# A nanobody against ribosomal protein uL24

Target, bacterial large ribosomal subunit protein uL24: MSNFEKNAKHPVLGSKIRKGDKVYVITGKDKGKTGSVLRVYGKTGRVLIQGINLVKKHVKPGKVSKEGGIINVEKSIAISNVMLFNDKLDRPVRLGFKLVDAKKYRLIRKNGEVLEK

Starting nanobody: EVQLVESGGGVVQPGRSLRLSCAASGFTLSDYVMHWVRQAPGKGLEWIGNIGGDWGTTYNPSLKSLVTISRDDSTNTLYLQMNSLRAEDTAIYYCARDDVPDDTDDDDGYRFSWGKGTLVTVSS

Here is the predicted structure of the unmutated complex.
């Protein structure tokens, strides 16, 4: 990050990644995989992604089963570990913002394409 | 009121295929991760797989070649297609909604909304 960018007075911006985005995992045990964002946890800077970081959840004995069992569920990863995956370019892309009529839109930095969401 | 109603079970011969349905009401399927889970006689729950709002599926590796999870958003219905059924596939099959909490994904916040189940018996 350049000194110029560090001195800019930006409002605290939320994650550019949103629910429903297709993302690419850039580090960790799931590096290289893609998946759709199920939920963004803005307070903790984490993201829940379909098929990524599956962990085993113990379901205790109860209504469904006297013995209980184990179900696989997704657990969040740090949002800094993902990038948006662009289907048209078939690759991960970096995002920026653009203001249009006082509304903030995401854009693909490389080609300036504005994302409607 | 959240309701999940499984159907399509019954007695089927080995080697045949069967499609189970899970009719959902009181919520939109595509807003949640949905699971299929089964319980064979005398055994605990066995996870089959899940499907998310983007149609992405993840399967138990031991069952992946035998099953397909899909959904019809226009009827709010979840499906489990099972092929090449074997006697060991005899079980009660459940659909379940994954109620991931809005503010964190820690284990204490997970809960499931379950259907009643539908019995599949694979028998000669």
């Amino acid at each position: 990050m350049s000194n110029f960018e560090k001195n800019a007075k930006h409002p605290v911006l939320g994650s550019k990644i949103r629910k429903g985005d297709k993302v690419y995992v850039i580090t960790g045990k799931d590096k290289g995989k893609t998946g759709s964002v199920l939920r963004v946890y803005g307070k903790t800077g984490r993201v829940l992604i379909q098929g990524i970081n599956l962990v085993k959840k113990h379901v205790k004995p109860g209504k469904v089963s006297k013995e209980g069992g184990i179900i696989n569920v997704e657990k969040s990863i740090a949002i800094s570990n993902v990038m948006l995956f662009n289907d048209k370019l078939d690759r991960p892309v970096r995002l920026g913002f653009k203001l249009v009529d006082a509304k903030k839109y995401r854009l693909i930095r490389k080609n300036g394409e504005v994302l409607e969401k | 009121e959240v309701q999940l109603v499984e159907s399509g079970g019954g007695v089927v011969q080995p080697g045949r295929s069967l499609r189970l349905s899970c009719a959902a009401s009181g919520f939109t399927l595509s807003d949640y991760v949905m699971h299929w889970v089964r319980q064979a006689p005398g055994k605990g729950l066995e996870w089959i797989g899940n499907i998310g709002g983007d149609w992405g599926t993840t399967y138990n590796p031991s069952l992946k070649s035998l099953v397909t999870i899909s959904r019809d958003d226009s009827t709010n219905t979840l499906y489990l297609q099972m092929n090449s059924l074997r006697a060991e596939d005899t079980a009660i099959y459940y659909c379940a909604r994954d109620d991931v909490p809005d503010d964190t994904d820690d284990d204490d916040g997970y809960r499931f909304s379950w259907g009643k189940g539908t019995l599949v018996t694979v028998s000669s």

The site spans target strands and loops from Ser36 to Ser76. The binder's framework meets the target around Val59, Val64 and Ile71. Its CDR2 loop lies by target Ser36, Gln50 and Leu54, and its CDR3 loop reaches target Arg39, Tyr41, Lys57 and Val73. Numbering is sequential along each chain and follows no antibody scheme.

All structures and outcomes here are computed rather than measured, so read each binding effect as a prediction. Each step makes one substitution in the current lead, the best design so far.

## CDR2 and the later CDR3 positions

Problem 1. If we introduce Gly52Gln, should we expect the binder to improve?

Solution. No, expect a decline. Binder Gly52 only grazes target Gln50, and the glutamine variant has no reliable modeled placement. This part of CDR2 may need glycine's small size or backbone freedom.

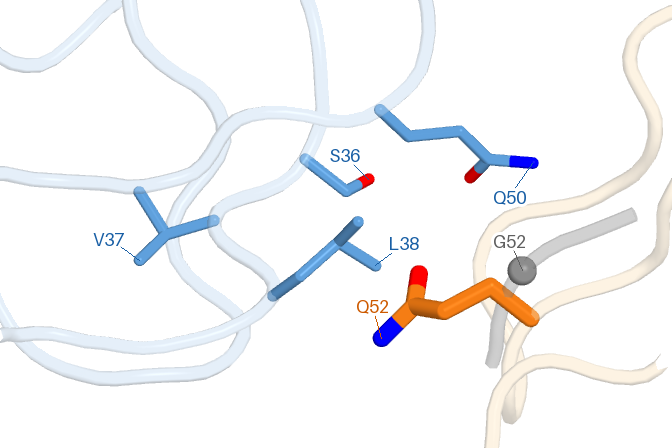
Gly52Gln, with the old residue gray, the new one orange, and target Ser36, Leu38 and Gln50 blue. Only one of the repeated predictions is pictured each time, with dashes for its possible hydrogen bonds; a bond that most other predictions lack is treated as absent in the text.

Problem 2. Does Phe112Trp help or harm binding?

Solution. It harms predicted binding. In CDR3, Phe112 rests against target Lys57, Val59, Ile71 and Val73. Tryptophan leaves the pose uncertain, perhaps because its larger ring fits this mostly nonpolar patch poorly.

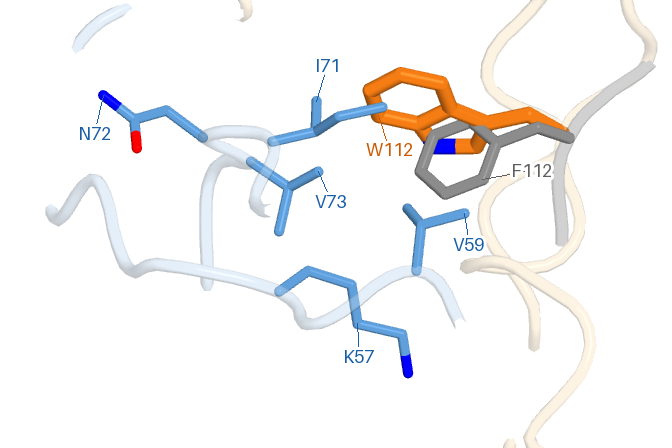
Phe112Trp, overlaid on the earlier pose, with target Lys57, Val59, Ile71 and Val73.

Problem 3. Would a Gly52Leu variant bind better or worse than the current lead?

Solution. Worse; predicted binding drops. Glycine's light touch on target Gln50 gives way to an uncertain pose. Polar and nonpolar replacements both lose, suggesting that size or backbone shape matters more than polarity.

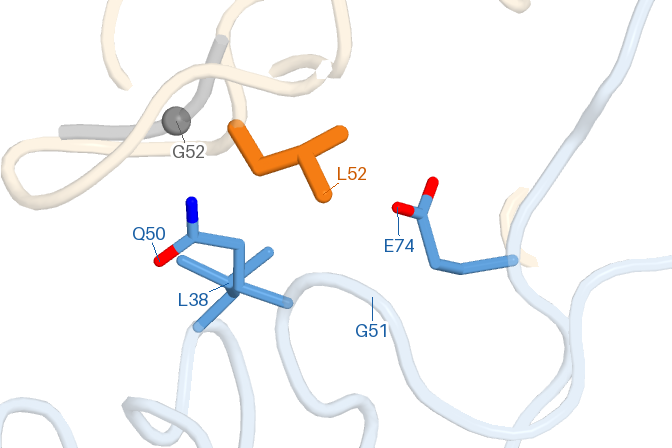
Gly52Leu beside target Leu38, Gln50 and Glu74.

Problem 4. Is there any binding penalty from Asp54Glu?

Solution. Yes, a penalty is predicted. In CDR2, Asp54 sits against target Ser36 and hydrogen-bonds to it. Glutamate keeps the charge but yields no dependable pose, so its extra length may misplace the carboxylate.

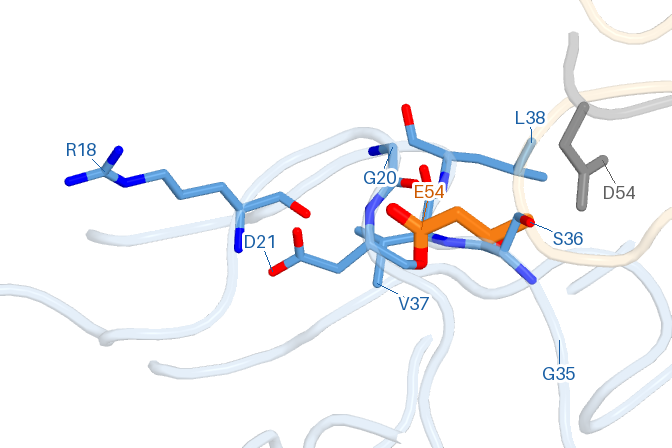
Asp54Glu, overlaid on the earlier pose, near target Arg18, Asp21 and Ser36.

Problem 5. Does Ile51Glu damage binding to the target?

Solution. It does; modeled binding suffers. Binder Ile51 hardly reaches target Gln50, and the variant cannot be placed with confidence, so contacts explain little. A charge here might disturb CDR2 itself.

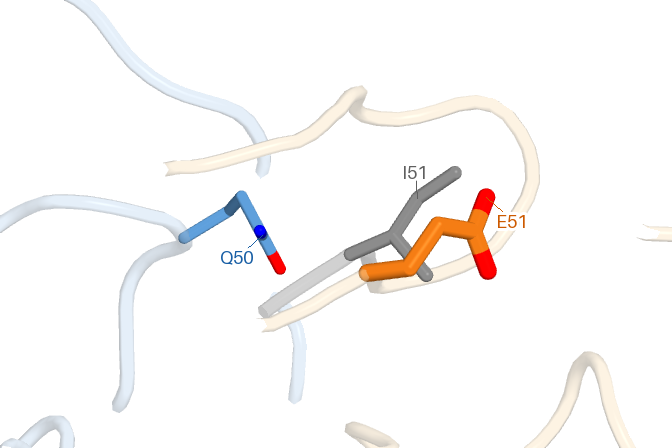
Ile51Glu with target Gln50.

Problem 6. What does Thr58Gln do to affinity?

Solution. It lowers predicted affinity. In CDR2, Thr58 leans on target Leu54, while the variant's position is unresolved. Flexible, polar glutamine may offer leucine a poorer surface.

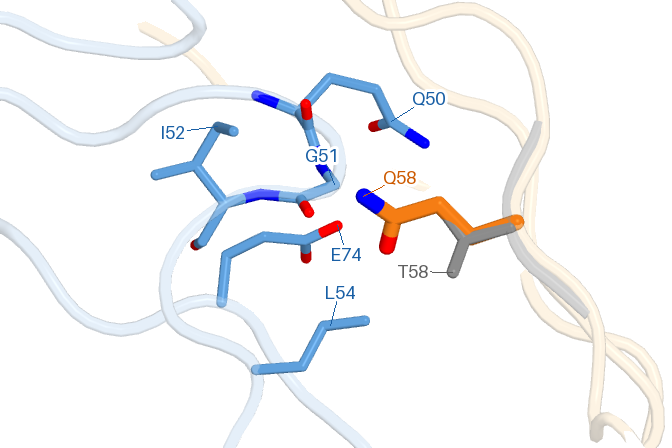
Thr58Gln, overlaid on the earlier pose, with target Gln50, Gly51 and Leu54.

Problem 7. Should we expect Asp108Gln to improve the binder?

Solution. No, a decline is expected. In CDR3, Asp108 just brushes target Lys57, and the variant has no trustworthy pose. Losing a longer-range attraction to that lysine is one possible cause.

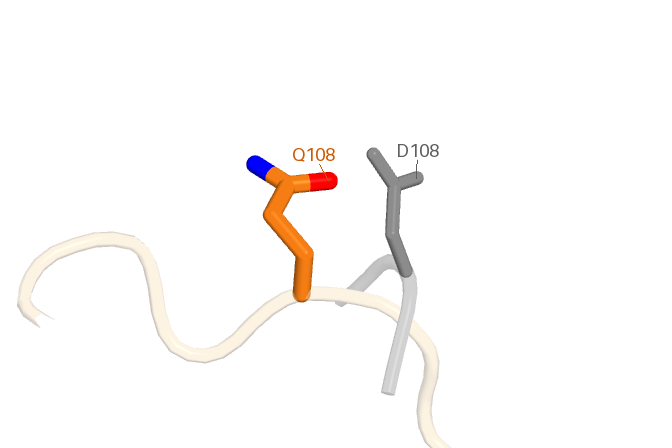
Asp108Gln, with no target residue close enough to draw.

Problem 8. Does Asn50Asp help or harm?

Solution. It harms computed binding. In CDR2, Asn50 hydrogen-bonds to target Gln50 and Glu74; with aspartate, no convincing pose emerges. Aspartate lacks the amide's hydrogen-bond donor and probably repels Glu74.

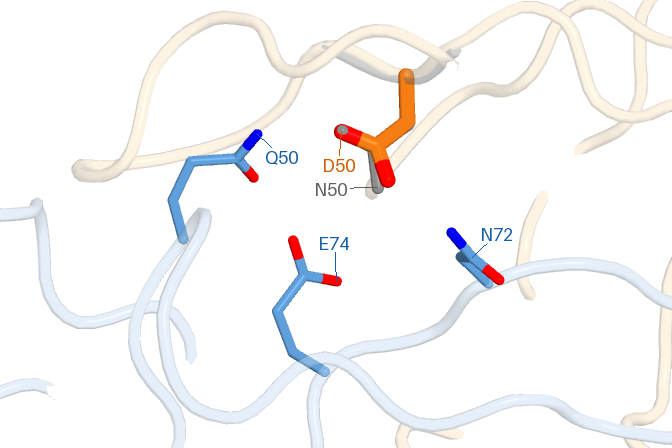
Asn50Asp, overlaid on the earlier pose, with target Gln50, Asn72 and Glu74.

Problem 9. Would Asp54Phe bind better or worse than the current lead?

Solution. Worse, by prediction. A phenyl ring cannot reproduce aspartate's hydrogen bond to target Ser36, and the variant's placement is uncertain. Together with the glutamate result, this suggests a preference for a short polar side chain. The starting design remains the current lead.

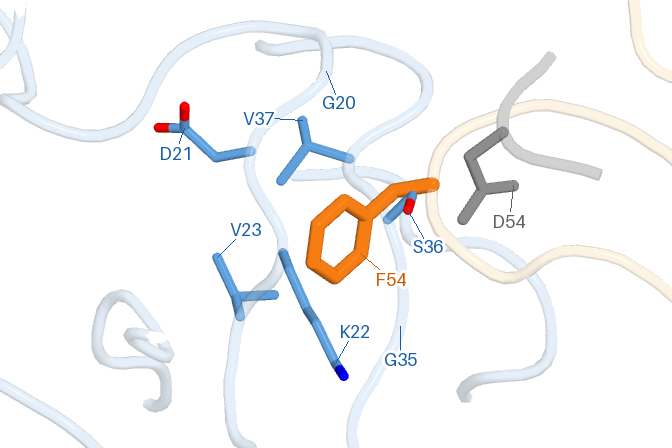
Asp54Phe, overlaid on the earlier pose, near target Asp21, Lys22 and Ser36.

## CDR3 across the target's strands

Problem 10. Is there any binding penalty from Thr104Pro?

Solution. None; it is a predicted bonus, and it is carried forward. Binder Thr104 scarcely meets target Tyr41, whereas proline nestles against Tyr41, Thr44 and Arg46. Its ring plausibly suits the aromatic surface and stiffens the loop.

Elsewhere, binder Asp107 gains a salt bridge to target Lys75, and binder Leu45 and Thr58 gain packing. Binder Gly44 and Val100 lose backbone hydrogen bonds to target Glu67 and Arg39 respectively, and binder Phe112 leaves target Val59.

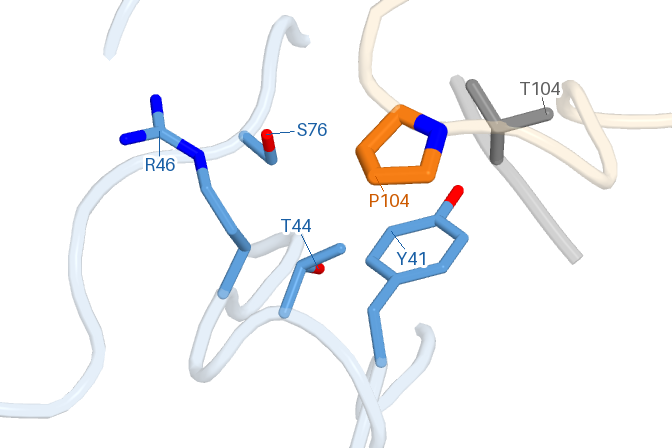
Thr104Pro with target Tyr41, Thr44 and Arg46.

Problem 11. Does Val100Phe damage binding?

Solution. It does not; predicted binding improves, and the current lead keeps it. Binder Val100 touches target Leu48, while phenylalanine spans Leu38 and Leu48 and restores the backbone hydrogen bond to target Arg39. The larger ring likely covers this hydrophobic patch more fully. Hydrogen bonding to target Gln50 also shifts from binder Asn50 to binder Gly53 and Asp54.

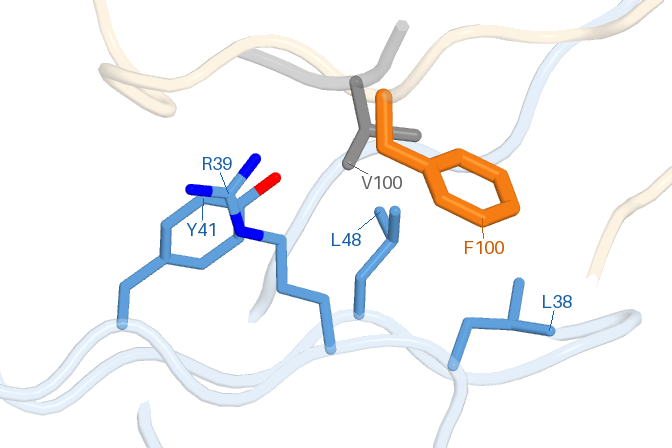
Val100Phe with target Leu38, Arg39 and Leu48.

Problem 12. What does Phe112Tyr do to affinity?

Solution. It lowers predicted affinity sharply and is set aside. Binder Phe112 lies against target Val59, Ile71 and Val73 in the current lead, but the tyrosine variant finds no reliable pose. In this setting, the added hydroxyl may be hard to accommodate among nonpolar side chains.

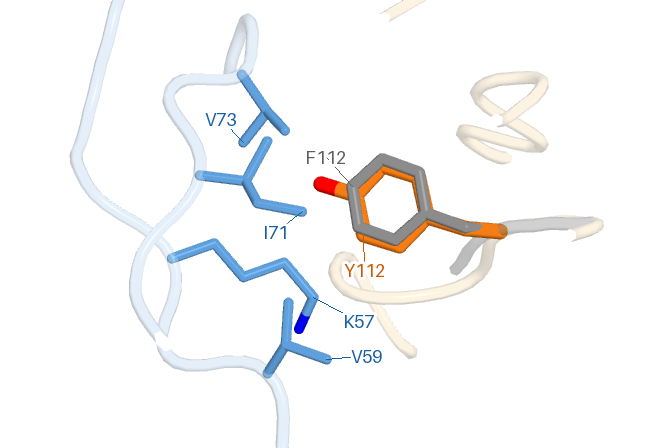
Phe112Tyr, overlaid on the earlier pose, with target Val59, Ile71 and Val73.

Problem 13. If we introduce Asp98Val, should we expect improvement?

Solution. Yes, a large improvement is expected, and Val98 joins Pro104 and Phe100 in the current lead. Binder Asp98 holds a negative charge close to target Glu74. Valine only skims target Val73, so relief of repulsion is a likelier explanation than its own packing.

Binder Phe100 now also contacts target Glu74, and binder Asp108 takes over from Asp107 in a salt bridge with target Lys57. Binder Gly53 and Asp54 lose their hydrogen bonds to target Gln50.

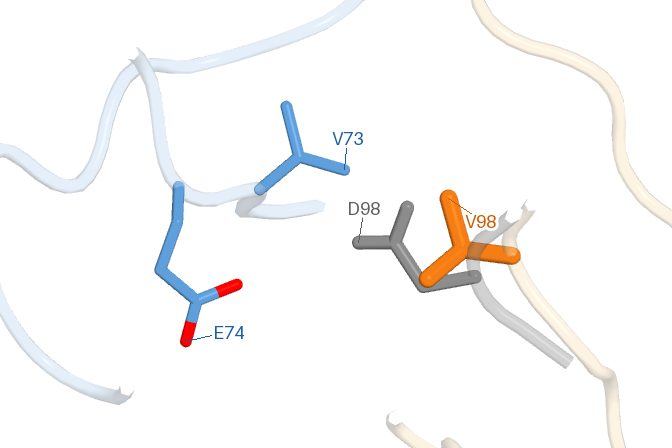
Asp98Val with target Val73 and Glu74.

## Around target Gln50 and Lys57

Problem 14. Does Gly52Leu help or harm the current lead?

Solution. It harms predicted binding, so glycine stays. Where glycine grazes target Gln50, leucine presses against Leu38 and Gln50, and binder Trp55 gains contact with target Lys22 and Ser36. However, binder Asp54 loses its hydrogen bond and packing with Ser36. The added bulk seems to rearrange CDR2 at a net cost.

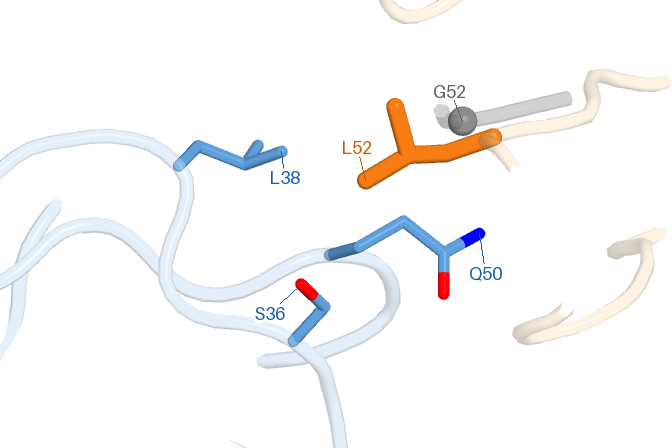
Gly52Leu with target Ser36, Leu38 and Gln50.

Problem 15. Would Asp107Asn bind better or worse than the current lead?

Solution. Neither; predicted binding is about the same, and aspartate stays. This CDR3 position keeps its backbone hydrogen bond to target Lys57, while its salt bridge to target Lys75 becomes a hydrogen bond. A neutral polar partner appears sufficient.

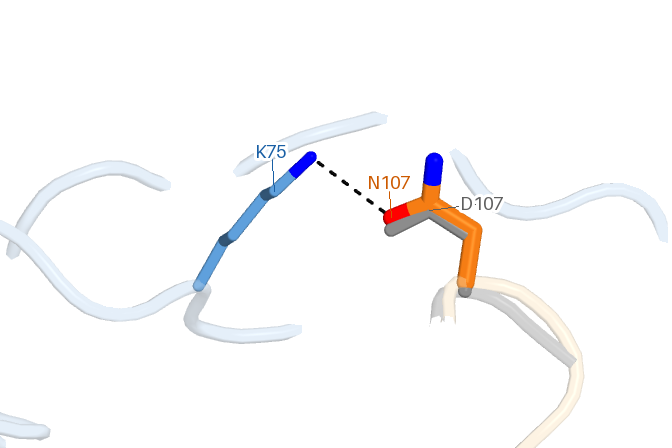
Asp107Asn with target Lys75.

Problem 16. Is there any binding penalty from Phe112Tyr in the current lead?

Solution. None is predicted, and no bonus either, so phenylalanine stays. Binder Phe112 contacts target Ile71 and Val73; tyrosine keeps Ile71, while binder Val98 picks up Val73. The salt bridge to target Lys57 returns from binder Asp108 to Asp107. Only Asp98Val separates this variant from that of step 12, so tolerance of the hydroxyl apparently depends on its surroundings.

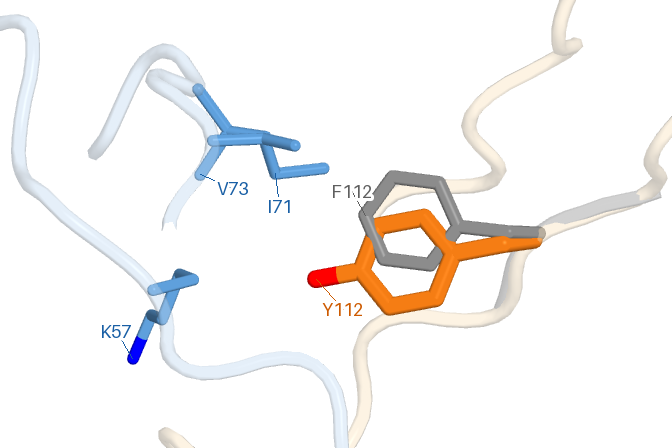
Phe112Tyr with target Lys57, Ile71 and Val73.

Problem 17. Does Thr58Tyr damage binding?

Solution. It does not; computed binding holds steady, and threonine stays. Tyrosine retains the contact with target Leu54 and adds target Gln50 and Gly51, while binder Leu45 loses target Val59. Since a large ring is tolerated, size alone is unlikely to explain the glutamine result in step 6.

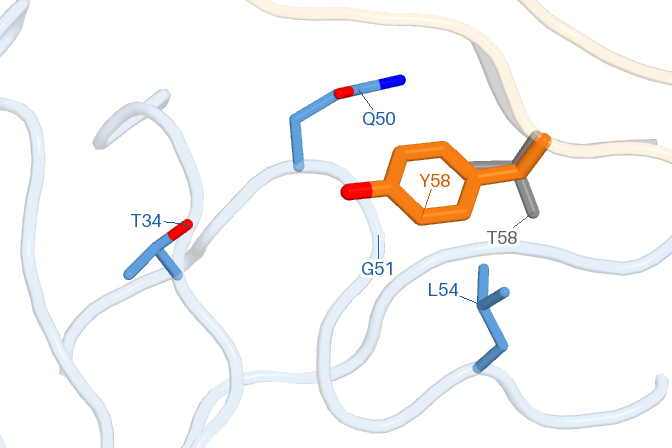
Thr58Tyr with target Gln50, Gly51 and Leu54.

## The whole interface

The best design carries Asp98Val, Val100Phe and Thr104Pro. Its predicted binding ranks far above the start's, with moderate confidence in the modeled interface.

Final sequence: EVQLVESGGGVVQPGRSLRLSCAASGFTLSDYVMHWVRQAPGKGLEWIGNIGGDWGTTYNPSLKSLVTISRDDSTNTLYLQMNSLRAEDTAIYYCARVDFPDDPDDDDGYRFSWGKGTLVTVSS

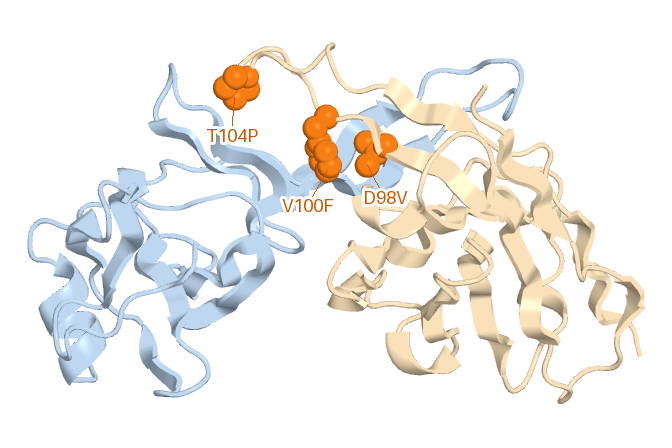
The final complex, with the target pale blue, the binder pale orange and the side chains that differ from the start as orange spheres.

In CDR3, the predictions favor an uncharged, nonpolar residue at binder position 98 near target Glu74, an aromatic ring at 100 over target Leu38 and Leu48, and proline at 104 against target Tyr41. Phenylalanine is the safest choice at 112, beside target Ile71 and Val73. Aspartate suits 108, facing target Lys57, while 107 accepts a neutral amide.

In CDR2, they favor keeping Asn50, Ile51, Gly52 and Asp54, with threonine or tyrosine at 58. Binder framework residues Val37, Gln39, Leu45, Trp47, Tyr94 and Trp114 also carry the modeled interface, though no step varies them.

The predictions argue against negative charge near target Glu74, glutamate at binder 51, added bulk at 52 or 54, glutamine at 58 or 108, and tryptophan at 112.